# Reading a minibinder interface on a bacterial mRNA interferase

The target was a bacterial mRNA interferase: MKYGEIWQINFDPTIGDEIKKTRPAVIISRDGLSGLRIRLVVPITGWKPNFDRLSWIIQLSPTSTNGLSKLSAANPLQTRSVSTARFVDRVGVLEGDKLEEVILALGILIQHP

The starting design was a helical minibinder of 82 residues: ESELERLLRLLNLLNEIFETAQEPESPERARRMADLTREFLALFREVSPERKRTVKRIVEQMEGAVDSPAFAAFHRRVMAAQ

Predicted structure:
């Protein structure tokens, strides 16, 4: 479970209308924090037409490297800390240029100096 | 709770509001929108002025990306908040 990997993550259990299901997500937290069983992830969903107007949502085309099956969206607004116990299967690795776009978008959203 | 953690919670609430506003109209959706809006505004008032400006710009882009009366109402409340 390393930086830039895409994993299927089980977001259950949830309550009410909270986000449910197993969904792909890219790991954005640093490697090598020994003993930590938590990762920061950015969920990946299917692409929707109105996402063109949202400058922080990163479009991801499926590739053999990233393992995505369809045109997808990384949404930094959904960045979440998750237990490593929630990780199901490795999907692939997000390409470096796209990963940098995701990190930059998150940085802008949180006003990182 | 750090300022960063507060901001991430705020952005997560914003995304949930955006998705909820696009659901079909129902009494349940209206209740969820009201509850989420209340929680969002409580956190929004606690962040720094610089971060308030950033969040307002995000809300403006989201409002321009949907045709949703529920989201438009939320947008007006955010723009009016100090």
């Amino acid at each position: 479970m390393k930086y830039g990997e895409i994993w299927q993550i089980n977001f259950d259990p949830t309550i009410g209308d909270e986000i449910k299901k197993t969904r792909p997500a890219v790991i954005i937290s640093r490697d090598g924090l020994s003993g930590l069983r938590i990762r920061l992830v950015v969920p990946i969903t299917g692409w929707k037409p109105n996402f063109d107007r949202l400058s922080w949502i990163i479009q991801l085309s499926p590739t053999s490297t990233n393992g995505l099956s369809k045109l997808s969206a990384a949404n930094p607004l959904q960045t979440r800390s998750v237990s490593t116990a929630r990780f199901v299967d490795r999907v692939g690795v997000l390409e470096g240029d796209k990963l940098e776009e995701v990190i930059l978008a998150l940085g802008i959203l949180i006003q990182h100096p | 709770e750090s300022e960063l953690e507060r901001l991430l919670r705020l952005l997560n609430l914003l995304n949930e509001i955006f998705e909820t506003a696009q659901e079909p109209e129902s009494p349940e959706r209206a209740r969820r929108m009201a509850d989420l809006t209340r929680e969002f505004l409580a956190l929004f008032r606690e962040v720094s002025p610089e971060r308030k400006r950033t969040v307002k710009r995000i809300v403006e882009q989201m409002e321009g990306a949907v045709d949703s009366p529920a989201f438009a109402a939320f947008h007006r409340r955010v723009m009016a908040a100090q």

The site consisted mostly of target loops, with the hydrophobic Leu54, Trp56 and Leu77 among the polar Ser55, Asn75, Gln78 and Thr79. Target helices contributed Arg53, Leu109 and Ile110. The binder met this surface with helices 1 and 3.

Nothing was measured in a lab: every structure and outcome was computed. Each mutant was compared with the best design so far, which we call the template.

## 1. I58V

With I58V, the modelled interaction got stronger. On binder helix 3, Ile58 had rested against the target's Trp56 and Leu109, and valine, one carbon smaller, kept only Trp56. Helix 1 adjusted too: binder Leu11 lost target Leu109, while Leu8 reached target Thr79 and Asn12 hydrogen-bonded to the backbone of target Leu77. Perhaps the smaller side chain let the helices settle differently. This mutant became the template.

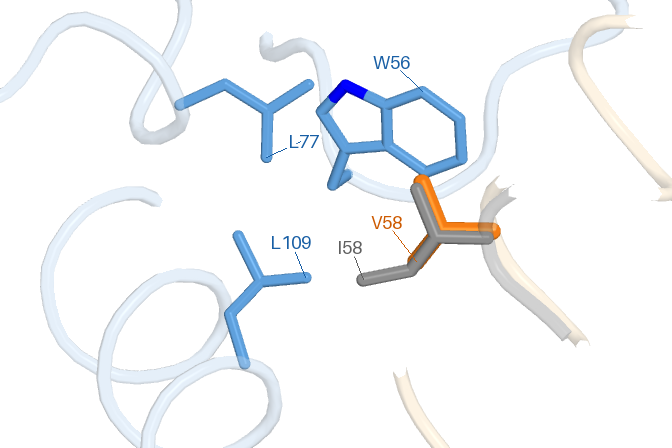
I58V beside target Trp56, Leu77 and Leu109, with the old side chain gray, the new one orange and target residues blue. The close-ups each come from a single predicted structure, whose polar contacts are dashed; a bond that most other predictions lack is treated as absent in the text.

## 2. Q61S

Computed binding fell sharply with Q61S. Binder Gln61 had hydrogen-bonded to both the backbone and side chain of target Ser55 while lying against Trp56. Serine is also polar, but was probably too short to do those jobs, and the mutant could not be placed reliably on the target.

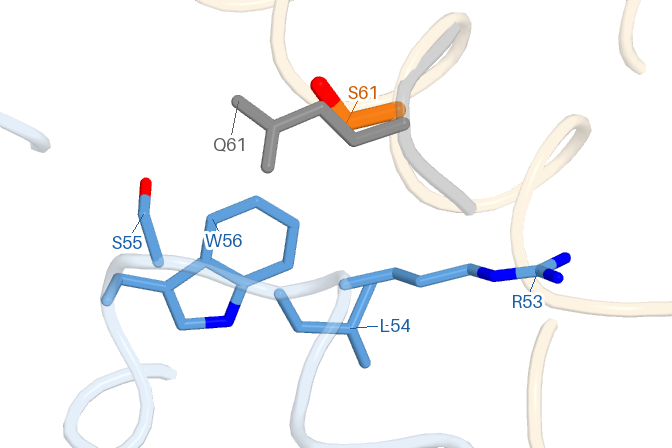
Q61S with target Arg53, Leu54, Ser55 and Trp56.

## 3. L11F

L11F raised computed binding and was carried forward. On helix 1, Leu11 had touched only target Leu77, whereas phenylalanine spanned Leu77 and Leu109. Binder Val58 also picked up Leu77. The larger ring plausibly filled this hydrophobic space more completely.

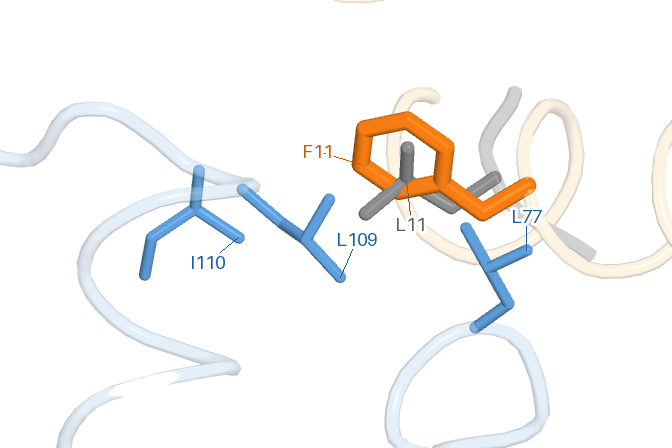
L11F with target Leu77, Leu109 and Ile110.

## 4. F11Y and E50Q

Together, F11Y and E50Q made the modelled interaction much weaker, leaving no dependable bound structure. Binder Glu50 had made no lasting target contact, so suspicion fell on Tyr11, whose hydroxyl might have lacked a partner among the target's leucines. The two edits were not separated, though.

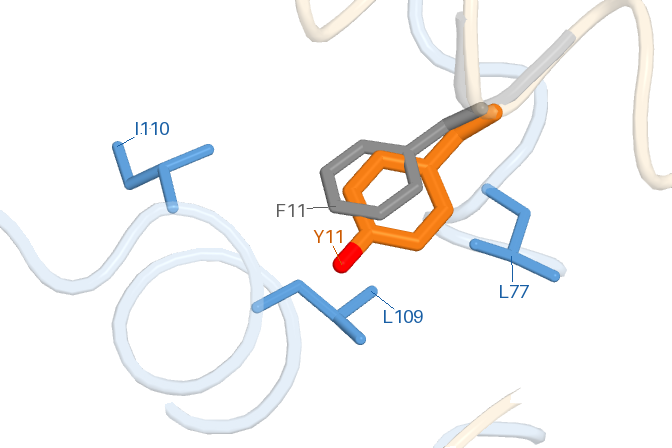
F11Y laid onto the template's pose, near target Leu77, Leu109 and Ile110.

## 5. N15L and G64Y

The pair N15L and G64Y sent computed binding far down, and the binder's position became uncertain. Binder Asn15 had hydrogen-bonded to target Asn75 and leaned on Gln78, while the backbone of binder Gly64 had bonded to target Arg53. Leucine's side chain cannot hydrogen-bond, and tyrosine may have crowded a close approach. Either could have done the damage.

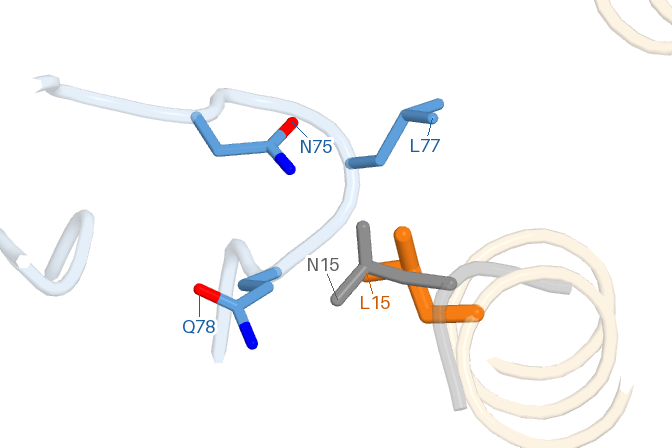
N15L with target Asn75, Leu77 and Gln78.

## 6. T54W

T54W greatly weakened the modelled interaction. In the template, the binder's compact Thr54 sat against target Leu109. Tryptophan offered more hydrophobic surface, yet no credible complex emerged, suggesting there was no room for its double ring.

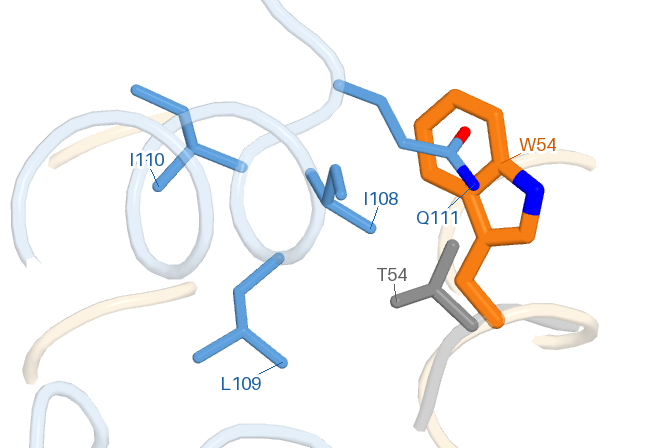
T54W laid onto the template's pose, near target Ile108, Leu109, Ile110 and Gln111.

## 7. M62R

With M62R, computed binding dropped steeply. Binder Met62 had lain against target Trp56, a natural pairing of a flexible, nonpolar chain with an aromatic ring. The mutant had no reliable pose. Arginine can stack on tryptophan, but here it probably brought a charge into surroundings too hydrophobic for it.

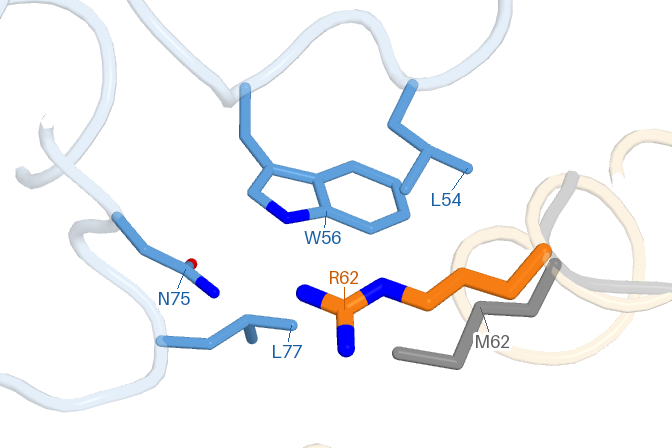
M62R laid onto the template's pose, among target Leu54, Trp56, Asn75 and Leu77.

## 8. R51S

The modelled interaction grew stronger with R51S, which joined the template. Binder Arg51 had by now only grazed target Ile110, and serine merely brushed Gln111. Such faint contacts did not explain the gain.

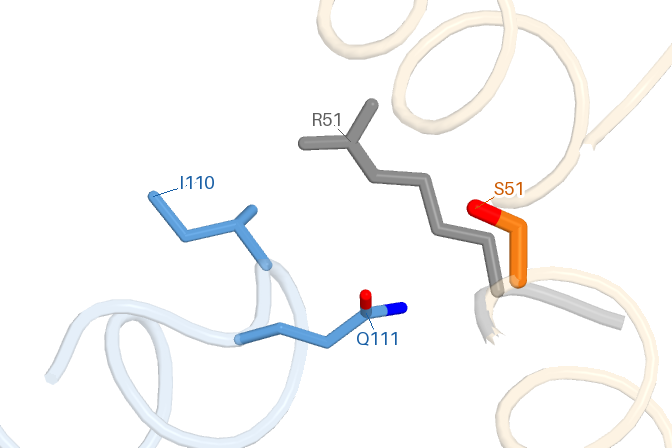
R51S with target Ile110 and Gln111.

## 9. L8Q

L8Q lowered computed binding by a wide margin. Binder Leu8 had nestled against target Thr79, but glutamine only skimmed Thr79 and Arg80. Binder Asn12 also lost its contact with target Gln78 and its hydrogen bond to the Thr79 backbone, while target Leu77 exchanged binder Val58 for Asn15. The polar replacement seemed to unsettle its neighbours.

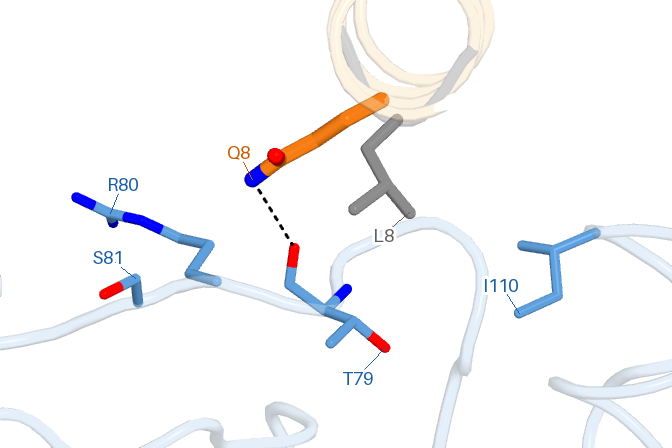
L8Q with target Thr79, Arg80, Ser81 and Ile110.

## 10. N12Q and A34E

Computed binding went down when N12Q was paired with A34E. Binder Asn12 had touched target Gln78 and hydrogen-bonded to the Thr79 backbone, whereas glutamine made only glancing contact with Leu77, Thr79 and Arg80. Its extra carbon may have misplaced the amide. Position 34, on binder helix 2, had no stable target contact either way, although an indirect effect remained possible.

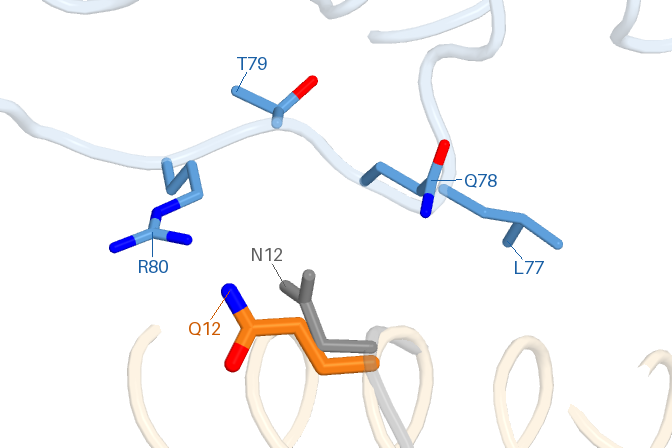
N12Q with target Leu77, Gln78, Thr79 and Arg80.

## 11. F11D, N12S and A65L

Combining F11D, N12S and A65L left the modelled interaction far weaker, with no trustworthy pose. Aspartate put a charge where the binder's ring had met target Leu77 and Leu109. Serine shortened the side chain that had reached target Gln78 and Thr79, and leucine enlarged the one beside target Arg53 and Leu54. Any of these could have contributed.

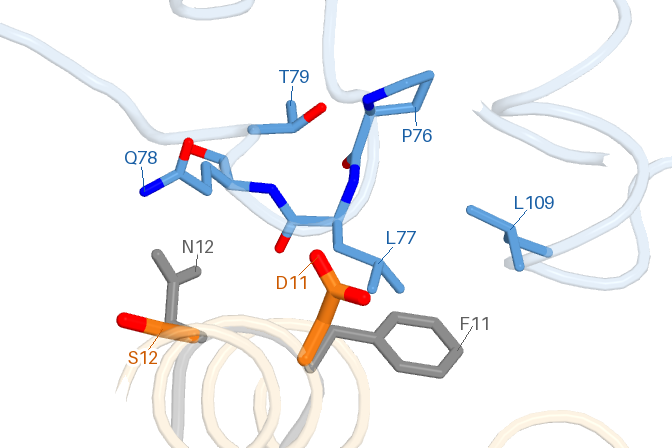
F11D and N12S laid onto the template's pose, near target Leu77, Gln78, Thr79 and Leu109.

## 12. A34E, R57Q and Q61E

With A34E, R57Q and Q61E, computed binding was essentially unchanged, and the template stayed as it was. Binder Glu61 reproduced glutamine's hydrogen bonds to target Ser55 and its contact with Trp56, consistent with their similar length and shape. Binder positions 34 and 57 had no persistent target contact before or after.

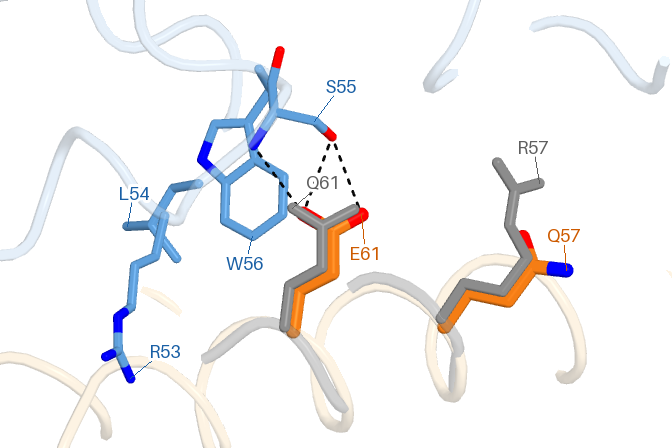
Q61E and R57Q with target Arg53, Leu54, Ser55 and Trp56.

## 13. L14V, R53A and Q61E

L14V, R53A and Q61E together strengthened the modelled interaction, and all three were kept. Glu61 again held target Ser55 and Trp56, while binder positions 14 and 53 stayed out of regular contact. Target Leu77 gained a backbone-to-backbone hydrogen bond with binder Asn12 and a contact with Asn15. Helix 1 may have seated better, but no single edit could be credited.

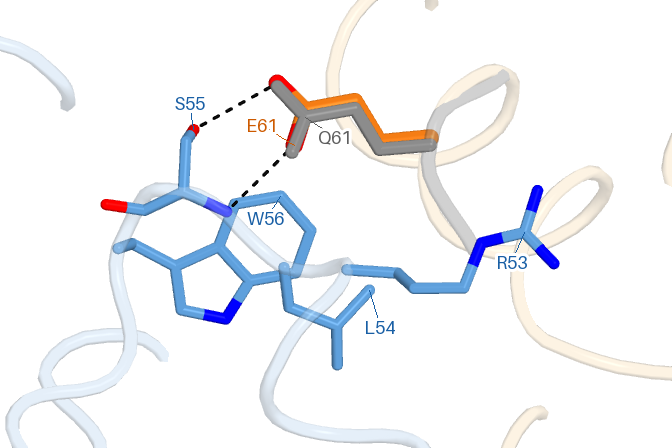
Q61E with target Arg53, Leu54, Ser55 and Trp56.

## 14. L4G, S51M and E61D

The mutant carrying L4G, S51M and E61D showed a large fall in computed binding. Gly4 lost leucine's contact with target Ile110, and Met51 lost serine's light touch on Gln111. Asp61 still met target Trp56 but no longer bonded to Ser55, presumably for lack of reach. Elsewhere, binder Leu8 gained target Thr79, and the backbone of binder Glu50 lost a hydrogen bond to Gln111. Each edit's share remained unknown.

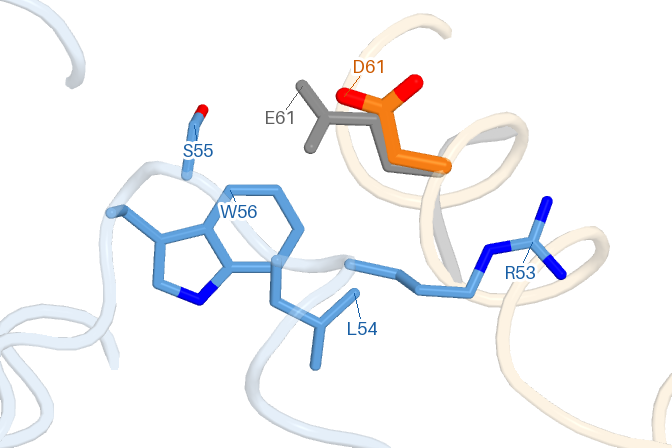
E61D with target Arg53, Leu54, Ser55 and Trp56.

## 15. L7F and F18H

The modelled interaction became much weaker with L7F and F18H, and no convincing complex formed. Binder Leu7 had covered target Ile110, and Phe18 had covered target Leu54. Phenylalanine may have been too bulky for the first spot, histidine too polar for the second, or both.

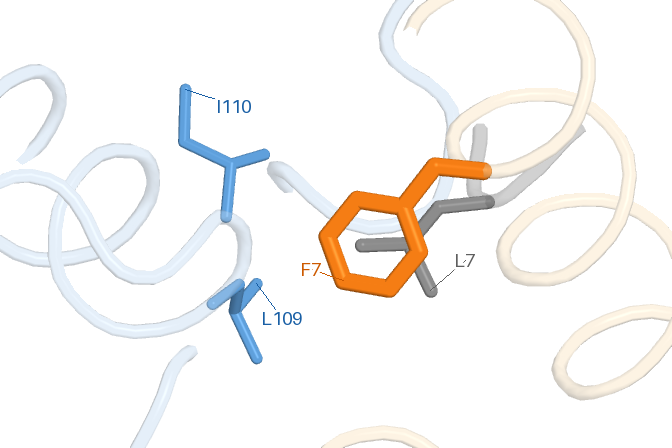
L7F with target Leu109 and Ile110.

## 16. L4V and A65D

L4V with A65D cut computed binding severely and left the pose unresolved. Valine shortened the binder side chain that had reached target Ile110. Aspartate replaced the methyl group tucked against target Arg53 and Leu54. You might expect it to pair with that arginine, but any such attraction did not rescue this double mutant.

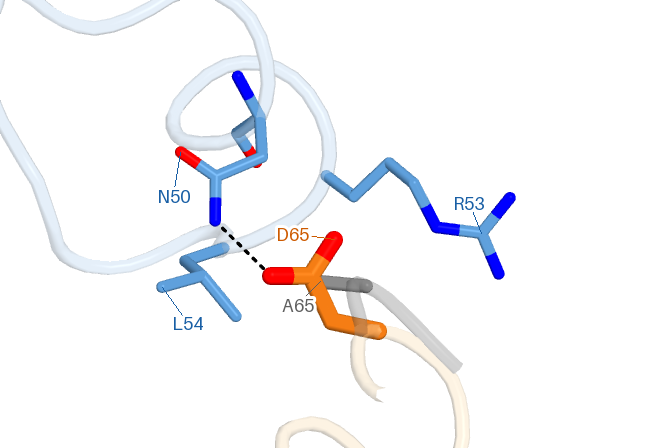
A65D with target Asn50, Arg53 and Leu54.

## 17. E25P and F40A

Computed binding went up with E25P and F40A, and both entered the template. Neither position 25, in a binder loop, nor position 40, on helix 2, engaged the target consistently before or after. Backbone hydrogen bonds from binder Asn12 to target Leu77 and binder Glu50 to target Gln111 actually disappeared, so the contacts did not account for the gain. A stiffer loop or altered helix packing was one possibility.

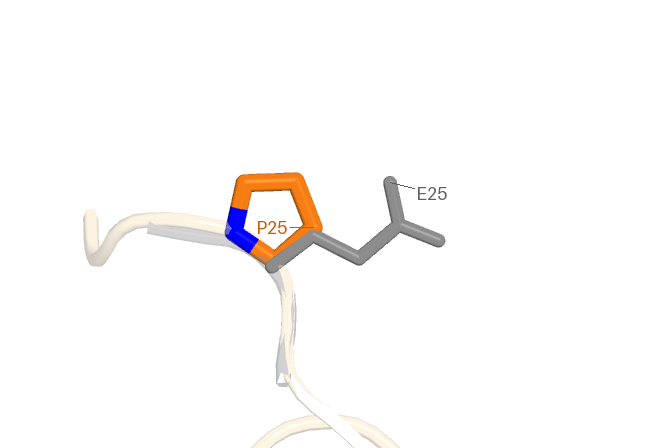
E25P, with no target residue near enough to be drawn.

## What this target wanted

The best design carried L11F, L14V, E25P, F40A, R51S, R53A, I58V and Q61E, and its modelled interaction was far stronger than that of the start.

Its sequence was: ESELERLLRLFNLVNEIFETAQEPPSPERARRMADLTREALALFREVSPESKATVKRVVEEMEGAVDSPAFAAFHRRVMAAQ

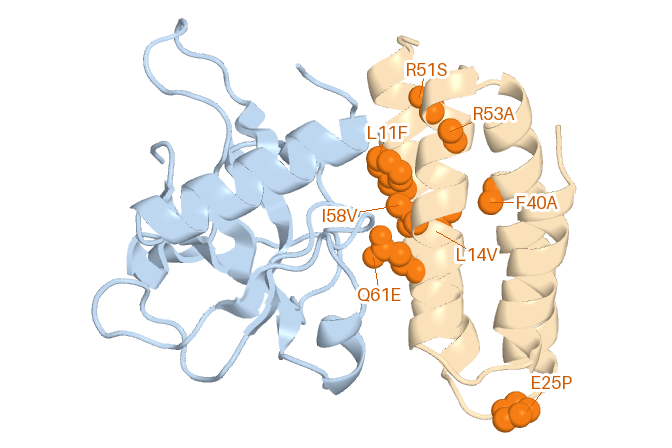
The final complex, with the target pale blue, the binder pale orange and side chains that differ from the start as orange spheres.

On binder helix 1, the predictions favored a hydrophobic stripe: Leu4 and Leu7 against target Ile110, Phe11 across Leu77 and Leu109, and Phe18 on Leu54. Leucine also fared much better than glutamine at position 8. Short amides suited the polar patch alongside, with binder Asn12 against target Gln78 and Asn15 bonding to Asn75. Farther along, binder Gln22 bonded to target Asn50.

On helix 3, they favored compact side chains: Ser51, Thr54 by target Leu109 and Gln111, Val58 against Trp56 and Leu77, and Gly64 and Ala65 near Arg53. Longer ones belonged at binder position 62, where methionine met target Trp56, and at 61, where glutamine or glutamate could hydrogen-bond to Ser55.

The clearest predicted liabilities were a short side chain at binder position 61, great bulk at 54, arginine at 62 and glutamine at 8. Polar groups at 11 and larger residues at 64 or 65 also looked worth avoiding, although that evidence came only from combined edits.